Interviewer: What surface does the nanobody cover on this target, a bacterial polymerase nucleotidyl transferase domain-containing protein?

The target sequence is: MVTVSDEILEKLKRFLGMVSASGLHVERAILFGSYAKGSGGTWSDIDIALVSKDFTGIGFYDRKRVNPFLIKVDSRIEPHPFRSEDFTEENPFVKEILKQGIEITRDI

The starting nanobody is: QVQLQESGGGLVQPGGSLRLSCAASGRSLSDYFVSWFRQAPGKEREFVAVADLAYDETFYADSVQGRFTVSRDDAKNTVYLQMNSLKPEDTAVYYCAIKSEDDWSSGLAYWGQGTQVTVSA

A model of the two together, with the target as the first chain:
Amino acid sequence: MVTVSDEILEKLKRFLGMVSASGLHVERAILFGSYAKGSGGTWSDIDIALVSKDFTGIGFYDRKRVNPFLIKVDSRIEPHPFRSEDFTEENPFVKEILKQGIEITRDI
Amino acid sequence: QVQLQESGGGLVQPGGSLRLSCAASGRSLSDYFVSWFRQAPGKEREFVAVADLAYDETFYADSVQGRFTVSRDDAKNTVYLQMNSLKPEDTAVYYCAIKSEDDWSSGLAYWGQGTQVTVSA
């Protein structure tokens, strides 16, 4: 029973808002890692999976597409982009994200 | 219910400047993301800039960084795109857009009709 702090959630929603407003359609955003487990500290990465049909599947280009927006929000944000077709449980990393992660929705 | 109207486009020589306006009605733009896009003939619509008016910060596409600047006049509910050092490659119809709601999960739903910018020798 882990809750995300209001500060972290606000930062993530601002980051996602800018990414979306730049024309990249984010289908799902899932917080995972230490902040999703309630073990995150000041120095921990804020790991967030981003799922979009607009990603290329080439990590360098996909991170370059979204990284400019995180700098002004919180440099601890670590985006993990996935094409929609790649975000399946066949990938053990995705399976772990889906198991432990907290999906960011407009209602939380 | 929100309406956006771009203006300020025109014909200009390379190296020239133009200022585009995006005037809104039906919703205050302050505290919103306001986006600029452009579309050249035969090309996909391209991101130009997004202004985070709540934090008074703007992010630019690499192709326009250092040449284009966003500003605003809250009393007129208007956002501006100052375009300096214009190049033929900047020729396009320019659009402003905002999201249907003020949360991240909404899409860009309100678009202006566009204003033509033509840069030619």
């Amino acid at each position: 029973m882990v809750t995300v702090s209001d500060e972290i959630l606000e930062k993530l929603k601002r980051f996602l808002g800018m990414v979306s407003a730049s024309g990249l359609h984010v289908e799902r955003a899932i917080l995972f890692g230490s902040y999703a487990k309630g073990s995150g500290g000041t120095w921990s990465d804020i790991d967030i999976a981003l799922v979009s049909k607009d990603f290329t599947g080439i990590g360098f280009y996909d991170r370059k597409r979204v990284n400019p927006f995180l700098i002004k929000v919180d440099s601890r944000i670590e985006p993990h982009p996935f094409r929609s077709e790649d975000f399946t449980e066949e990938n053990p990393f995705v399976k772990e994200i889906l198991k432990q992660g907290i999906e960011i929705t407009r209602d939380i | 219910q929100v309406q956006l109207q771009e203006s300020g486009g025109g014909l200009v020589q390379p190296g020239g400047s133009l200022r585009l306006s995006c005037a809104a009605s039906g919703r205050s733009l302050s505290d919103y993301f306001v986006s600029w896009f452009r579309q050249a003939p035969g090309k996909e619509r391209e991101f130009v800039a997004v202004a985070d008016l709540a934090y008074d910060e703007t992010f630019y596409a690499d192709s326009v960084q250092g040449r284009f600047t966003v500003s605003r006049d809250d009393a007129k509910n208007t956002v501006y795109l100052q375009m300096n050092s214009l190049k033929p490659e900047d020729t396009a119809v320019y659009y402003c857009a905002i999201k249907s709601e003020d949360d991240w999960s909404s899409g860009l739903a309100y678009w202006g009709q566009g204003t033509q910018v033509t840069v030619s020798a």

Designer: It covers the target's helix from Lys13 to Ser22, a helical patch around Phe69, and a loop carrying Arg106. Numbering runs sequentially along each chain, with no antibody scheme. All structures and binding effects here are computed, and none is an experimental measurement.

Interviewer: Each candidate builds on the template, the best design so far. What does A54R in CDR2 do?

Designer: It ranks about level, so the template stays. Neither alanine nor arginine makes a lasting contact with the target from this position.

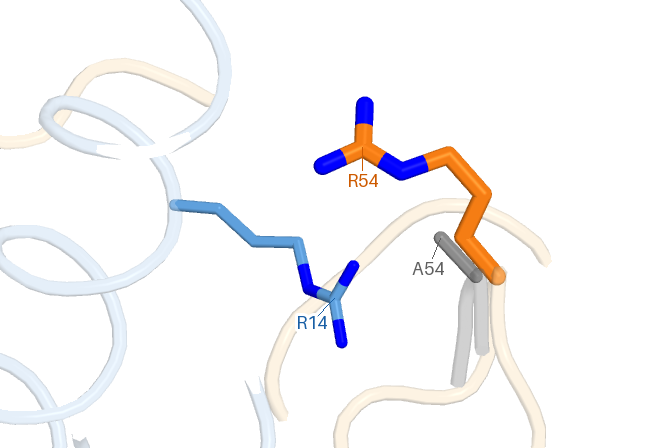
A54R near target Arg14, with the old side chain gray, the new one orange and the target blue. In every panel, a dashed line is a polar contact in that particular model; some don't hold up in repeat predictions, and the text doesn't count them.

Interviewer: And F33Y/D52I?

Designer: The pair comes out behind in the prediction. In CDR1, tyrosine rests on target Gly17, Met18 and Ala21, as phenylalanine does. In CDR2, isoleucine trades Asp52's salt bridge to target Arg14 for contact with Met18, and binder Val50 loses Ala21. The missing charge pair is a plausible cause, though either substitution could contribute.

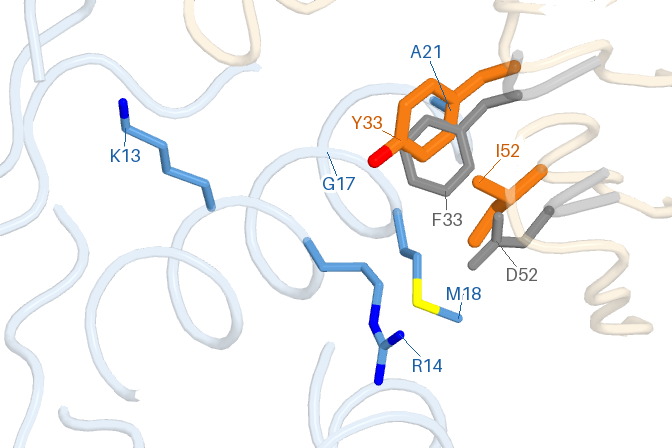
F33Y/D52I beside target Arg14, Gly17, Met18 and Ala21.

Interviewer: What about S35K in CDR1?

Designer: It is predicted to weaken binding greatly. Binder Ser35 hydrogen-bonds to the backbone of target Ala21, whereas with lysine no reliable bound arrangement emerges. A long, charged side chain probably cannot fit so close to the helix.

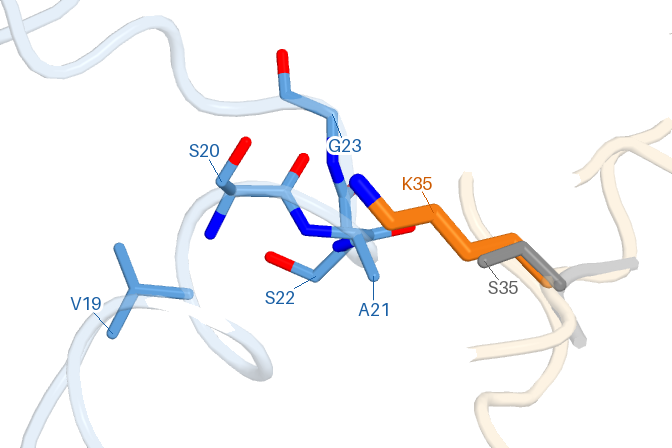
S35K laid onto the template's pose, with target Val19 through Gly23.

Interviewer: How does D52L fare?

Designer: It ranks lower. Leucine touches target Met18 but cannot form the Arg14 salt bridge. Binder Val50 again loses target Ala21, and binder Trp104 loses target Lys13. This single substitution suggests that a hydrophobic contact does not repay the lost charge pair.

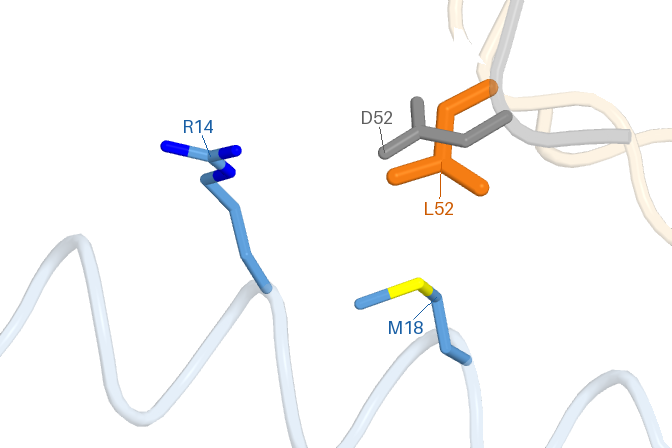
D52L with target Arg14 and Met18.

Interviewer: And K99G in CDR3?

Designer: Predicted binding is essentially unchanged, and lysine stays. It only grazes target Gly17, Ser20 and Ala21, so glycine, with no stable contact, may have little to lose. Binder Trp104 also leaves target Ile104 without evident cost.

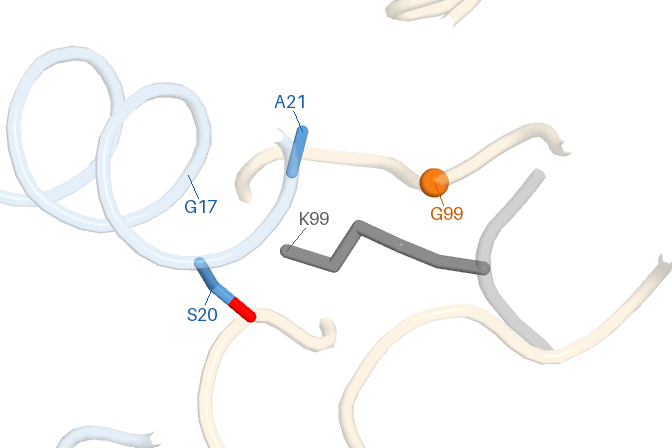
K99G near target Gly17, Ser20 and Ala21.

Interviewer: What happens with E101N/L108I, also in CDR3?

Designer: This candidate is predicted to strengthen binding and becomes the template. Asn101 gives up glutamate's salt bridge to target Arg106, while Ile108 merely brushes target Ala21, which leucine lies against. These contacts do not explain the gain, and neither substitution can be credited alone.

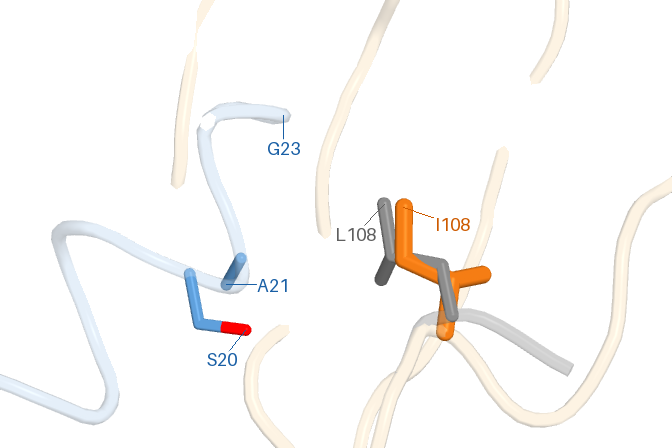
L108I beside target Ser20, Ala21 and Gly23.

Interviewer: On that template, what does S35Y do?

Designer: It falls far behind in the prediction. The nanobody can no longer be placed with confidence, perhaps because an aromatic ring overfills the space where serine bonds to target Ala21.

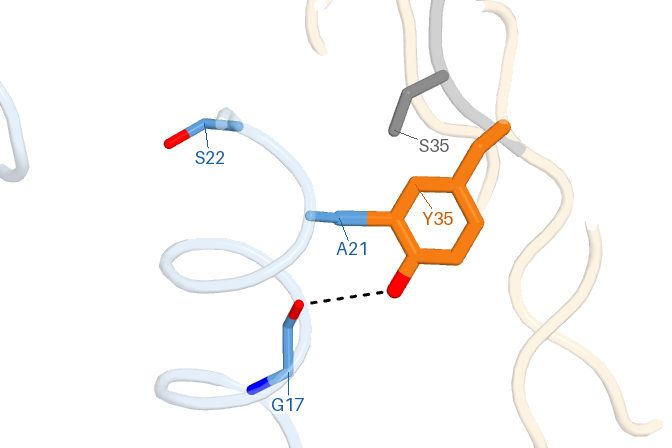
S35Y with target Gly17, Ala21 and Ser22.

Interviewer: And S35V/D103Y?

Designer: Together they are expected to hurt badly, and the bound structure is uncertain. Valine lacks the hydroxyl that bonds to target Ala21, and tyrosine lacks the charge with which CDR3's Asp103 pairs with target Arg106. Either loss could matter.

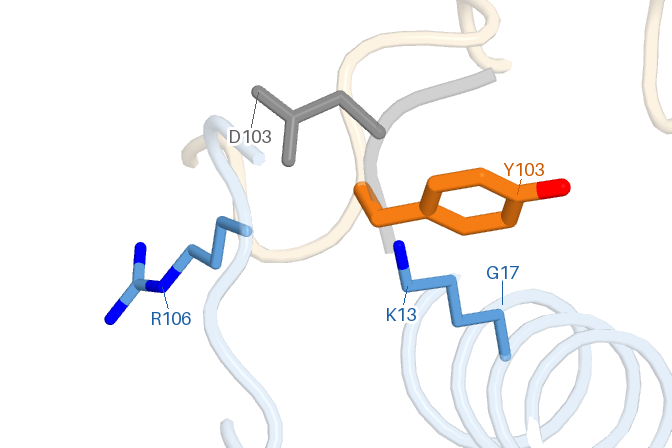
D103Y near target Lys13, Gly17 and Arg106.

Interviewer: What about S35T?

Designer: It comes out ahead in the prediction and is carried forward. Threonine keeps the hydrogen bond to target Ala21 and also nestles against that residue, so its extra methyl probably improves the fit. Binder Phe47 gains target Arg65, and binder Val50 gains target Met18 and Ser22, although binder Glu57 and Trp104 lose target Lys72 and Ile104, respectively.

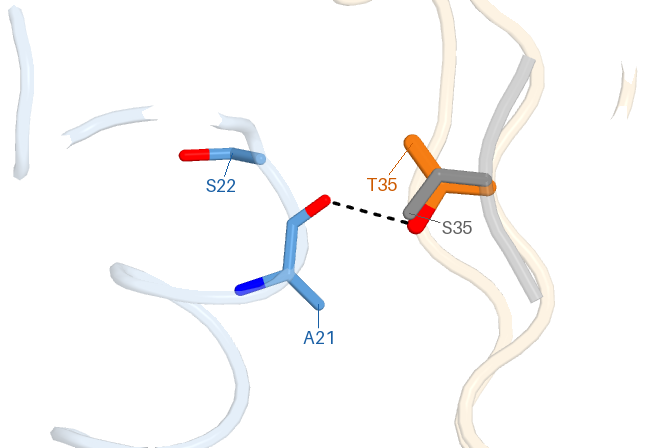
S35T beside target Ala21 and Ser22.

Interviewer: How does V50P in CDR2 compare?

Designer: It ranks far lower. Valine touches target Met18, Ala21, Ser22 and Phe69, while proline retains only Ser22 and Phe69. Binder Asp52 also loses its bridge to Arg14, suggesting that proline's constrained backbone disturbs its neighbors.

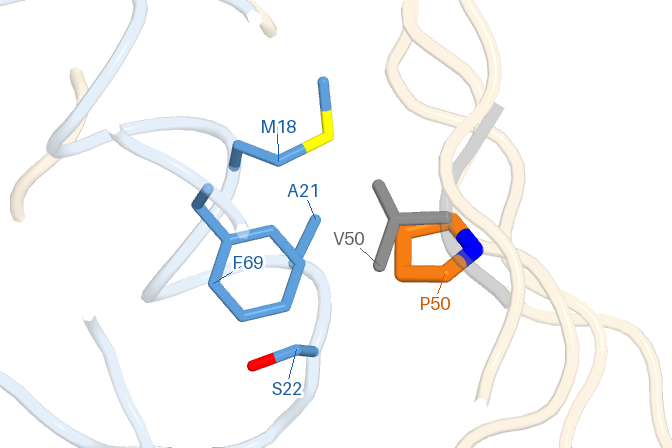
V50P among target Met18, Ala21, Ser22 and Phe69.

Interviewer: And T35N/Y55S?

Designer: The pair is predicted to weaken binding sharply, leaving no dependable structure to inspect. Asparagine may not reproduce threonine's fit at target Ala21. Serine is probably too short to replace CDR2's Tyr55, which hydrogen-bonds to target Glu10 and leans on Arg14. The two effects cannot be separated.

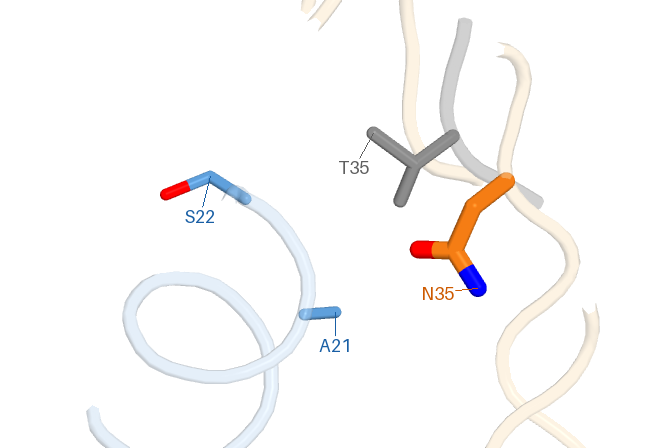
T35N with target Ala21 and Ser22.

Interviewer: What does F59V in CDR2 do?

Designer: It is expected to help, and it joins the template. Valine keeps target Phe69 and Lys72 while exchanging Met18 for Pro68, and binder Trp104 regains target Ile104. The smaller hydrophobic side chain may sit more comfortably against this helical patch.

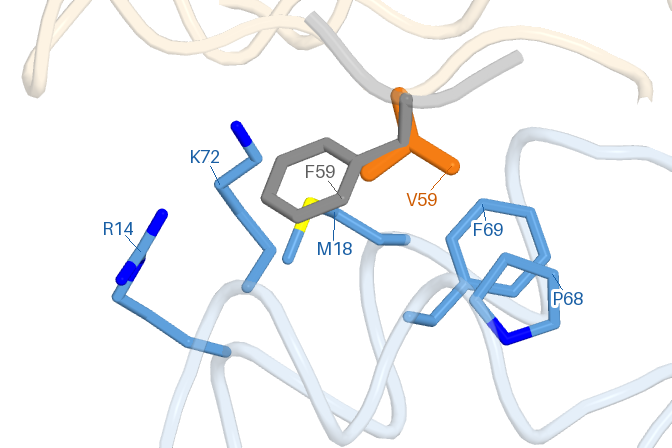
F59V near target Met18, Pro68, Phe69 and Lys72.

Interviewer: What about F33L/K99R?

Designer: That candidate ranks lower. Leucine meets the same target residues as phenylalanine, but arginine keeps only Ser20 and Ala21, whereas the template's Lys99 also rests on Gly17. Binder Trp104 loses target Lys13 and Ile104. A smaller side chain at 33 or a shifted CDR3 could be responsible.

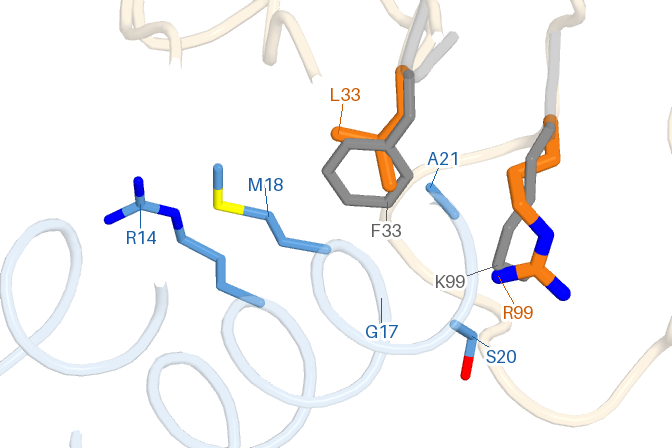
F33L/K99R beside target Gly17, Met18, Ser20 and Ala21.

Interviewer: And Y55F?

Designer: The prediction is about even, so tyrosine stays. Phenylalanine still lies against target Arg14 but cannot hydrogen-bond to Glu10, which suggests that bond adds little.

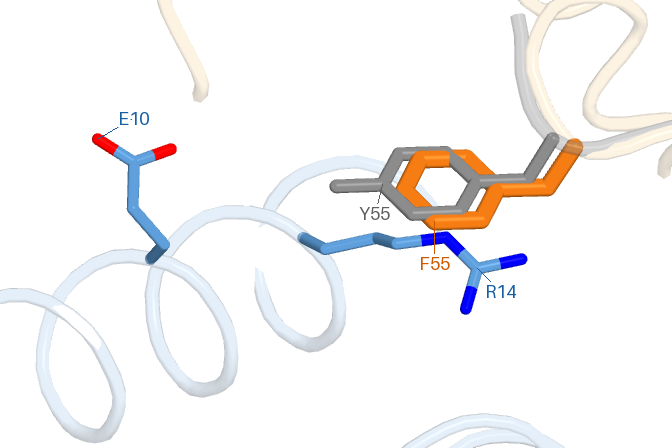
Y55F with target Glu10 and Arg14.

Interviewer: How does F33K fare?

Designer: It is expected to hurt severely, and no trustworthy placement emerges. Phenylalanine covers a nonpolar patch of target Gly17, Met18 and Ala21, where burying a charge would probably be costly.

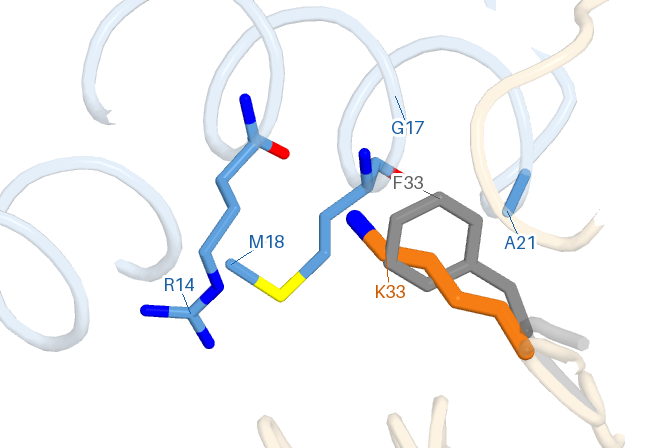
F33K laid onto the template's pose, with target Arg14, Gly17, Met18 and Ala21.

Interviewer: And Y55V/D103I?

Designer: It comes out far behind in the prediction. Val55 hardly reaches target Arg14 and loses the Glu10 bond. Ile103 abandons the salt bridge to target Arg106 for Lys13, Leu16 and Gly17. Binder Trp104 gains target Thr105 and Arg106 but loses Leu16 and its backbone hydrogen bond to Ser20. The new contacts apparently fail to offset the losses, though neither substitution is isolated.

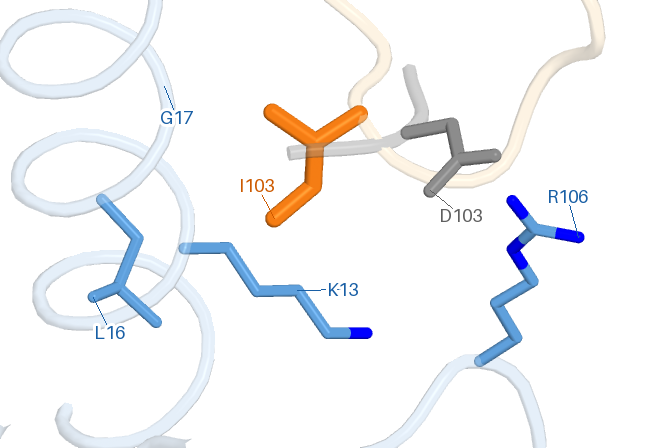
D103I among target Lys13, Leu16, Gly17 and Arg106.

Interviewer: Which design is best overall?

Designer: The one carrying S35T/F59V/E101N/L108I, which ranks far higher than the start and has a confidently predicted interface.

Its sequence is: QVQLQESGGGLVQPGGSLRLSCAASGRSLSDYFVTWFRQAPGKEREFVAVADLAYDETVYADSVQGRFTVSRDDAKNTVYLQMNSLKPEDTAVYYCAIKSNDDWSSGIAYWGQGTQVTVSA

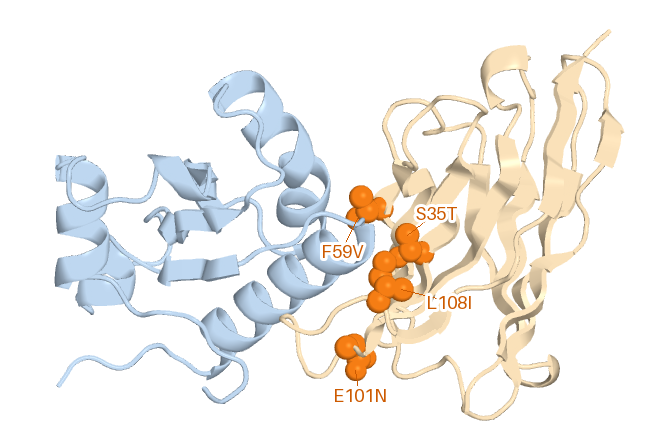
The final complex, with the target pale blue, the binder pale orange and the side chains that differ from the start as orange spheres.

Interviewer: What does this target want from a binder?

Designer: The predictions favor a small hydroxyl-bearing side chain at binder position 35, threonine ahead of serine, bonded to the backbone of target Ala21. Around it they favor nonpolar coverage: binder Phe33 over target Gly17, Met18 and Ala21, binder Val50 between the helices, and a compact valine at 59 against target Pro68 and Phe69. The binder's framework Phe37 and Phe47 and its CDR3 Trp104 extend that coverage, though no candidate varies them.

For the target's arginines, the favored designs keep acidic partners: Asp52 and Glu57 for Arg14, and Asp103 for Arg106, with the clearest evidence for Asp52. An aromatic ring at binder position 55 appears to serve with or without its hydroxyl.

The predictions argue against long or bulky side chains at binder position 35, lysine at 33, proline at 50, and trading the charge at 52 for a hydrophobic contact.